# A helical minibinder for a DUF4442 protein

The starting design is a 74-residue helical minibinder that lies across several strands of its target, a DUF4442 domain-containing protein from Spirochaetota.

Target sequence: MKITDLPYNLFLGIKESENSEYILQLDDSPKYLNHLETVHASALFSLAEATSGTFLISAFSDSSLIDNVVPVVRKVDVKYKKPSKGIVLSKATFNNIDSNEIILKLDQKGRVILDIKVELFTEDGINVFESIFTWFVQKIVKEK

Starting design: MDFDKLDNEPLSPIEQWVYRKLRPLVEKYGGKANKLADEYMVKIEPLMDADTQEGLDKIDELIDEYKEAVEAAQ

A model of the two together, with the target as the first chain:
Amino acid sequence: MKITDLPYNLFLGIKESENSEYILQLDDSPKYLNHLETVHASALFSLAEATSGTFLISAFSDSSLIDNVVPVVRKVDVKYKKPSKGIVLSKATFNNIDSNEIILKLDQKGRVILDIKVELFTEDGINVFESIFTWFVQKIVKEK
Amino acid sequence: MDFDKLDNEPLSPIEQWVYRKLRPLVEKYGGKANKLADEYMVKIEPLMDADTQEGLDKIDELIDEYKEAVEAAQ
């Protein structure tokens, strides 16, 4: 499943970046701009959320757990750092945990809580937004 | 404890996880296990606001203590 194929993300125009350094992007479009002609805070947040979900799913892509977990965002901390114009690009990384540890905790405990850091950049490499998405992931429990 | 809440009320994901961990023990050991689960739930509920792996581990420790207490009472 691609997060960018979800109807809300298609509606917003969130798409995969052609630049392999980045994960997702918003194009240079007037539809994202506020009254100051900078990218609206809600558009930036939507890009970051989609990026966090895309990154999390990629961590399970080589695991038998991919279809057996329920991930839910629990908490988000956001800093809107600088105004942005033009294309906005995203990066993500795990914060203080790696994918092997995530899989181990799910196998042993049936759940894990983890942070994903998402940063947004202009094409010129200016960091305009940073966030920590806290996810609660639980293993699907099958009843008889 | 009231496990009908799993079907009848909007529970948070952590609440669902706790109820699912406790349900089989209460169902296996009967009414005294339910009363003891209520006592342990008083300790667990404040930890459900946890945003860390350590907080979830403390919940698991309490559930393990409950399991040992219920099994020892048999």

From the binder's second helix, Pro13, Ile14 and Trp17 gather around target Phe136. The end of the third helix and the following loop meet target Arg74 and Lys75. In the fourth helix, Gln53 rests against target Lys105 and Ile113, Leu56 touches target Arg111, Ile113 and Phe136, and Asp57 and Asp60 form salt bridges with that same arginine.

All structures and outcomes here are computed from models of the interface, not measured. Each variant carries mutations in the binder and is compared with the incumbent, the best design up to that point.

## 1. K21Y, L56V and D57P

This variant is predicted to bind more weakly than the starting design. It has no reliable docked position, so only the old contacts can guide an explanation. Lys21 merely grazes target Lys109, whereas Leu56 and Asp57 both engage target Arg111. Valine shortens the hydrophobic side chain, and proline removes a charge and may distort the helix. Either could account for the loss.

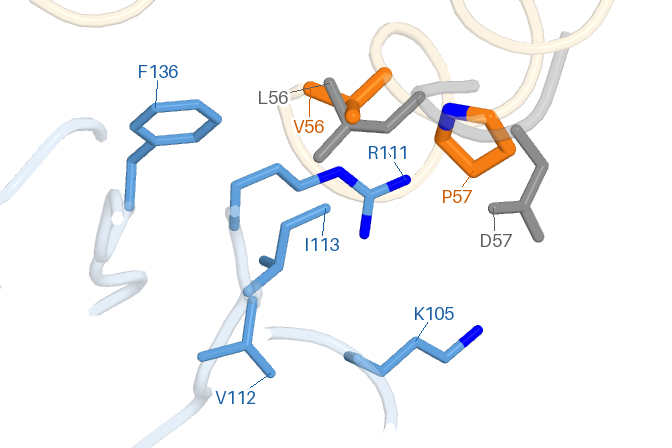
L56V and D57P near target Arg111, Ile113 and Phe136, with old side chains gray, new ones orange and target residues blue. Throughout, dashed lines are the polar contacts of just the one model drawn; some don't hold up in repeat predictions, and the text doesn't count them.

## 2. A50P, D51H and L56I

These mutations together score below the incumbent, and the model cannot place the binder with confidence. Histidine gives up the negative charge that pairs Asp51 with target Arg74 and Lys75. Proline constrains a backbone that hydrogen-bonds to Arg74, and isoleucine branches closer to the backbone than leucine does. Their separate effects are unknown.

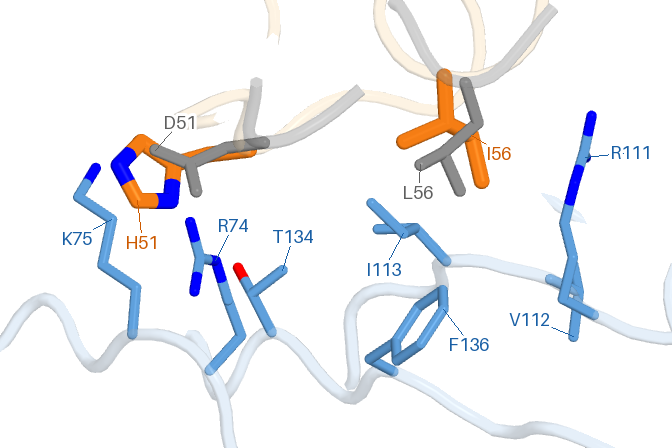
L56I and D51H beside target Arg74, Lys75, Arg111, Ile113 and Phe136.

## 3. V70A

V70A leaves predicted binding essentially unchanged. Neither valine nor alanine at this position in the binder's fourth helix keeps contact with the target, which probably explains the indifference. The starting design remains the incumbent.

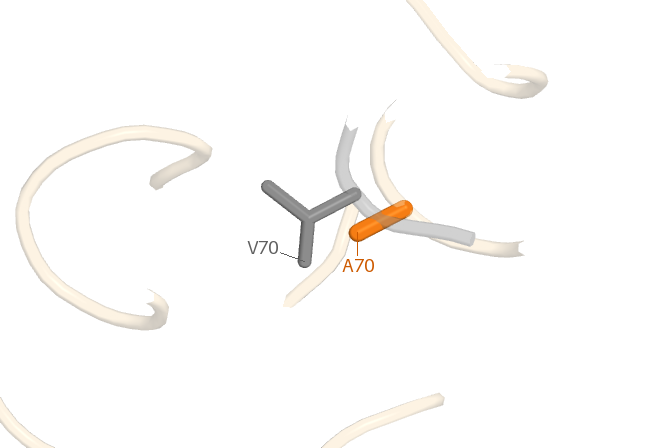
V70A in the binder, with no target residue near enough to be drawn.

## 4. T52W, D57V and D60Q

The combination is expected to be a weaker binder. Its placement is uncertain, but neither valine nor glutamine can reproduce the salt bridges from Asp57 and Asp60 to target Arg111. Tryptophan also adds considerable bulk to the loop where Thr52 just brushes target Ile113. Lost charge and crowding are both plausible causes.

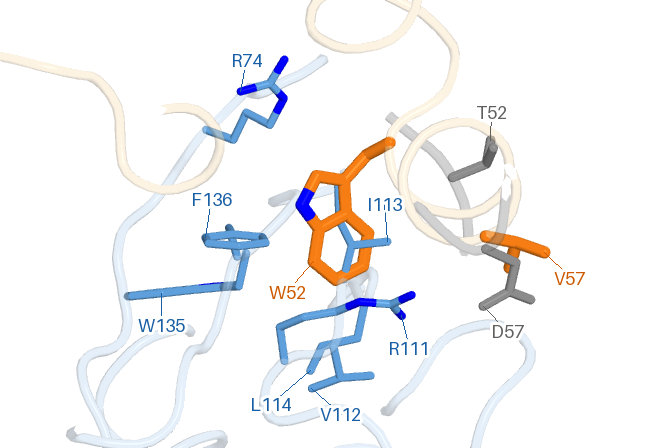
T52W and D57V, laid onto the earlier design's pose, near target Arg74, Arg111, Ile113 and Phe136.

## 5. I14M, A50L and L56S

This variant comes out behind in the prediction, with no dependable binding arrangement. Ile14 and Leu56 approach target Phe136 from different helices. Flexible methionine and small, polar serine may cover that ring less well, though the larger side chain at position 50 could also contribute.

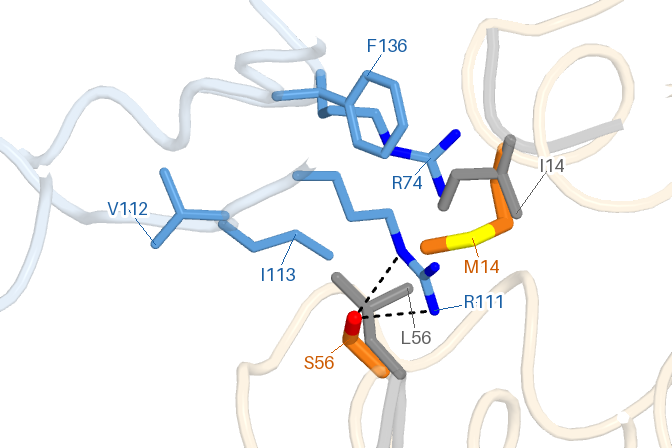
L56S and I14M near target Arg74, Arg111, Ile113 and Phe136.

## 6. Q53N

Q53N is predicted to strengthen binding greatly, and it becomes the incumbent. Like glutamine, asparagine lies against target Lys105 and Ile113 and hydrogen-bonds to the Ile113 backbone. Elsewhere, binder Ile14 loses contact with target Arg74, so the contacts do not explain the gain. One possibility is that the amide, on a side chain one methylene shorter, makes its hydrogen bond with better geometry or less loss of freedom.

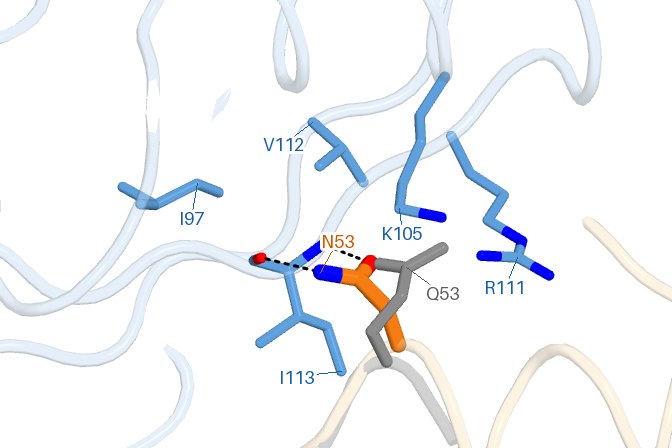
Q53N among target Ile97, Lys105, Val112 and Ile113.

## 7. P13E, A50E and T52S

Added to Q53N, these mutations score above the incumbent, and all three are carried forward. Glu13 keeps proline's contacts with target Val72 and Phe136 and adds a hydrogen bond to target Gln138. Glutamate can do both because its carboxylate sits at the end of a short hydrocarbon stem. Ser52, like threonine, only skims target Ile113.

The contacts around target Arg74 also rearrange. Backbone hydrogen bonds from binder positions 49 and 50 disappear, leaving Glu50 without a lasting partner, but Asp49 gains a salt bridge to the arginine, and Ile14 and Asp51 settle against it. Asp51 lets go of target Lys75. No single mutation can be credited with the gain.

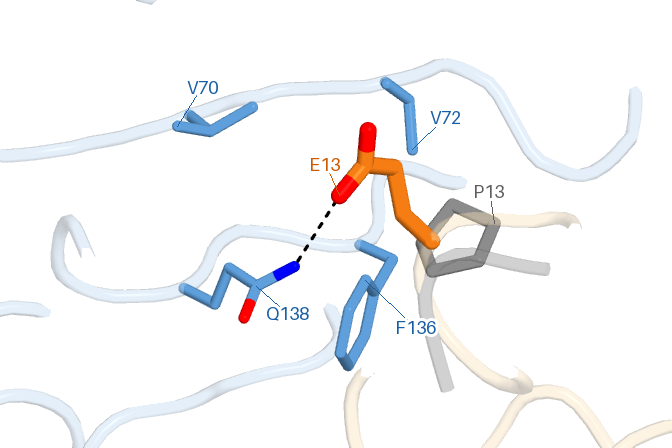
P13E beside target Val70, Val72, Phe136 and Gln138.

## 8. R20V, D49E and N53L

The variant is predicted to bind much more weakly. In the incumbent, Arg20 hydrogen-bonds to target Gln138 and reaches target Val141, and valine does neither. Leu53 touches target Val112 and Ile113 but loses Lys105 and cannot make the side-chain hydrogen bond to the Ile113 backbone. Glu49 preserves the salt bridge to target Arg74, so suspicion falls mainly on the other two mutations, which trade polar groups for hydrocarbon.

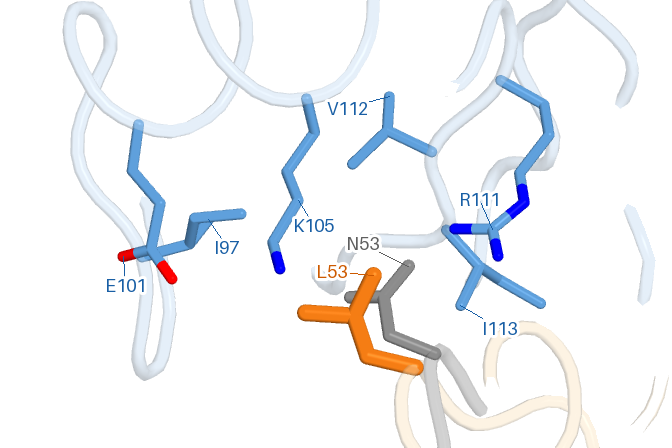
N53L near target Lys105, Arg111, Val112 and Ile113.

## 9. E13F, I14L and D57W

This set scores far below the incumbent and yields no trustworthy model of the complex. The aromatic replacements remove the carboxylates that bind target Gln138 and Arg111, while leucine reshapes the side chain next to target Arg74 and Phe136. Added hydrophobic bulk appears a poor exchange for these polar contacts.

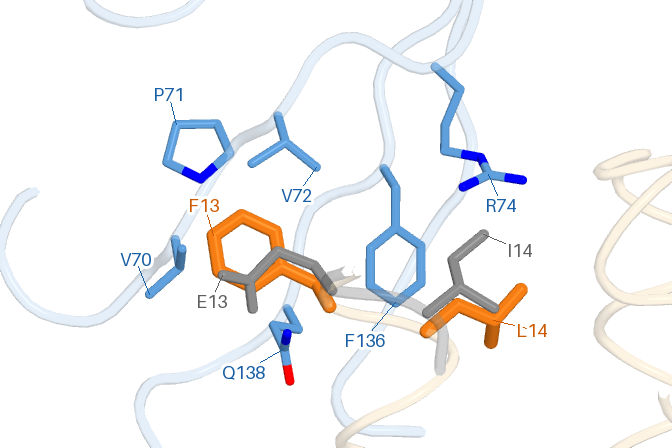
E13F and I14L, laid onto the earlier design's pose, near target Val72, Arg74, Phe136 and Gln138.

## 10. D51T, L56M and D57H

Together these are predicted to weaken binding sharply, and where the binder sits is left unresolved. Threonine and histidine remove negative charges facing target Arg74 and Arg111, respectively. Methionine remains hydrophobic but lacks leucine's branched shape. Any of these changes could be responsible.

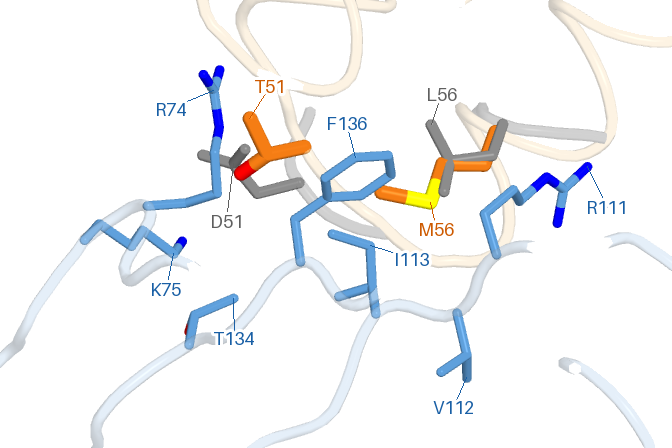
L56M and D51T, laid onto the earlier design's pose, near target Arg74, Arg111, Ile113 and Phe136.

## 11. Q16K, W17Y and V70A

This variant comes out ahead in the prediction and becomes the incumbent, with all three mutations retained. Tyr17 keeps tryptophan's contacts with target Arg111 and Phe136 and adds a hydrogen bond to the arginine, as its hydroxyl-bearing ring is well suited to do. Binder Glu13 also gains contact with target Val70.

Binder positions 16 and 70 stay clear of the target, and V70A alone made no appreciable difference earlier. Tyrosine is therefore the likeliest contributor, although its effect is not isolated.

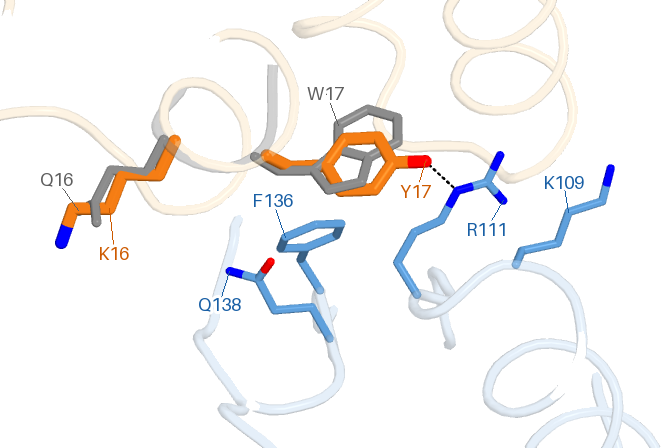
W17Y and Q16K near target Lys109, Arg111, Phe136 and Gln138.

## 12. R20E, D49E and D51E

The three glutamates are expected to make a weaker binder. Glu49 and Glu51 both retain salt bridges to target Arg74, and Glu51 also touches target Lys75. Glu20, however, loses arginine's contacts with target Gln138 and Val141. Binder Glu13 loses its hydrogen bond to Gln138 too, although Tyr17 now touches that residue. The cost probably arises here rather than at Arg74.

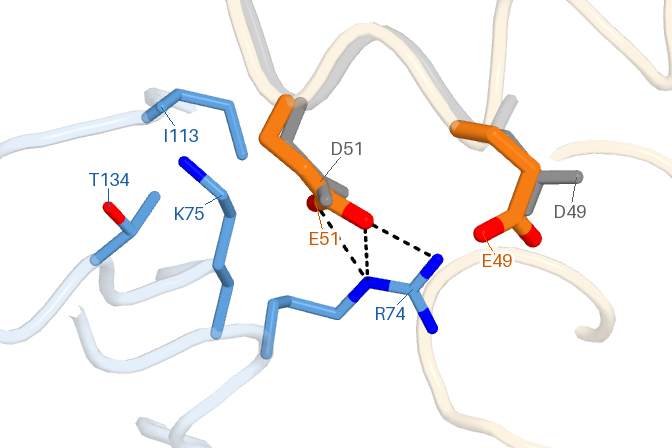
D51E and D49E beside target Arg74, Lys75, Ile113 and Thr134.

## 13. R20L, D51F and L56A

This combination falls far behind in the prediction, with no convincing docked structure. Leucine cannot supply Arg20's hydrogen bond to target Gln138, phenylalanine cannot form a salt bridge with target Arg74, and alanine removes most of the side chain that meets target Ile113 and Phe136. The loss may well be shared among them.

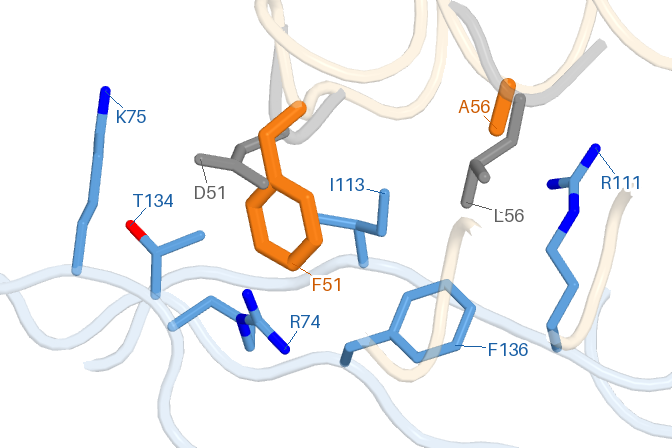
D51F and L56A near target Arg74, Arg111, Ile113 and Phe136.

## 14. E50K

E50K scores about level with the incumbent and is not retained. Neither side chain at this position in the third helix holds a contact with the target, which may be why even a charge reversal matters so little.

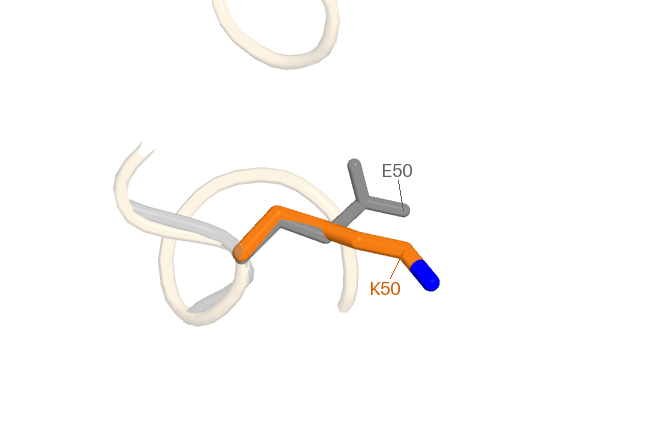
E50K in the binder, with no target residue within drawing range.

## 15. L56V

On its own, L56V is predicted to weaken binding severely. Valine keeps the backbone hydrogen bond to target Arg111 and still touches Arg111 and Ile113, but it no longer reaches target Phe136. Around target Arg74, binder Asp49 loses its salt bridge, and Ile14 and Asp51 lose their close packing. A new salt bridge from binder Asp57 to target Lys109 does not compensate.

Leucine's reach and shape therefore seem to help seat the wider interface. This fits the poorer predictions for every earlier variant altered at position 56, though those all carried other mutations.

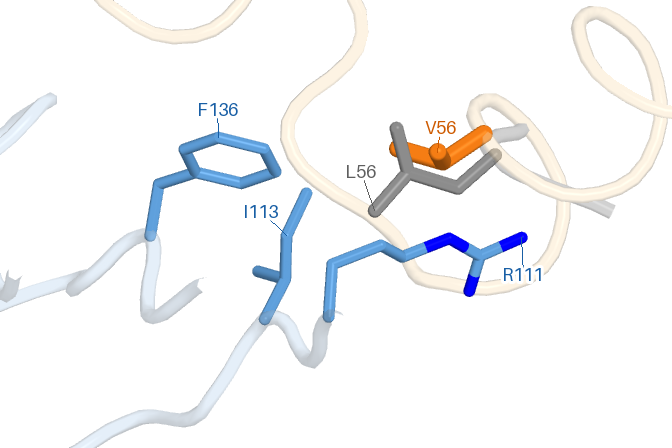
L56V facing target Arg111, Ile113 and Phe136.

## 16. S12E, Y17W and D57Q

The variant is expected to be a much weaker binder. Glu12 forms a salt bridge with target Arg74, which serine only grazed, but target Arg111 loses much of its support. Trp17 still lies against it without tyrosine's hydrogen bond, Gln57 exchanges the salt bridge for a hydrogen bond to target Lys109, and binder Leu56 loses its backbone hydrogen bond to the arginine. Binder Arg20 also leaves target Val141. The new ion pair appears insufficient to offset these losses.

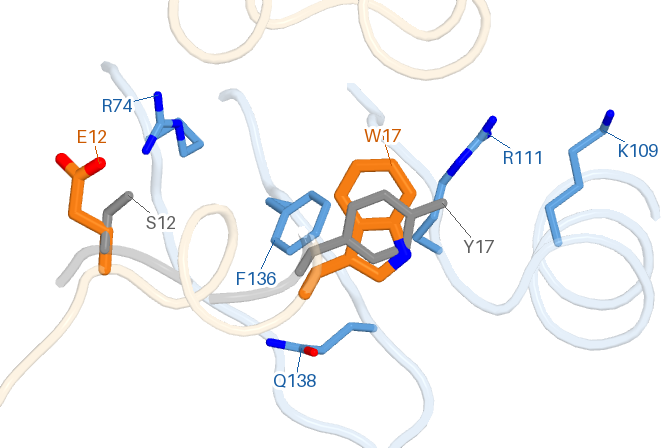
Y17W and S12E near target Arg74, Lys109, Arg111 and Phe136.

## The final design and what the target favors

The best design is variant 11, which carries P13E, Q16K, W17Y, A50E, T52S, Q53N and V70A. Its interface is modelled with confidence, and it is predicted to bind far more tightly than the starting design.

Final design: MDFDKLDNEPLSEIEKYVYRKLRPLVEKYGGKANKLADEYMVKIEPLMDEDSNEGLDKIDELIDEYKEAAEAAQ

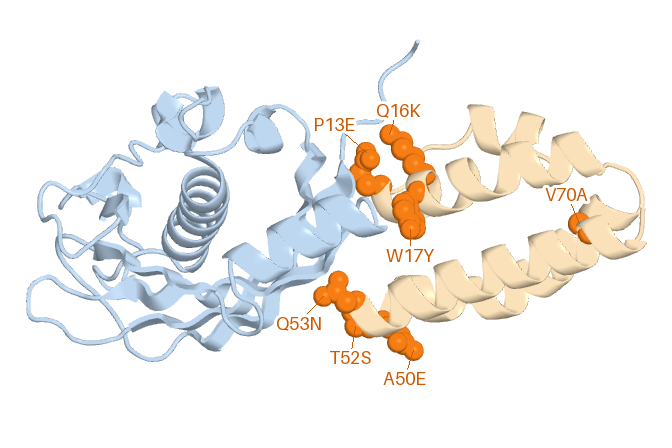
The final complex, with the target pale blue, the binder pale orange and side chains that differ from the start shown as orange spheres.

The predictions favor a hydrophobic center bordered by specific polar contacts. The clearest evidence, from single mutations, supports leucine at binder position 56, spanning target Ile113 and Phe136, and asparagine at 53, hydrogen-bonded to the Ile113 backbone.

The remaining preferences are inferred from combined mutations. Binder Ile14 and Tyr17 help cover target Phe136, with tyrosine also hydrogen-bonding to target Arg111. Acidic side chains at binder positions 57 and 60 suit Arg111, and those at 49 and 51 suit target Arg74. Binder Glu13 and Arg20 provide the reach and polar ends to engage target Gln138. Binder positions 50 and 70 tolerate the single changes tried.

The predictions argue against shortening Leu56, removing the charges that face the two target arginines, or replacing hydrogen-bonding side chains with hydrophobic ones. A new salt bridge at the edge is unlikely to repay the loss of these contacts.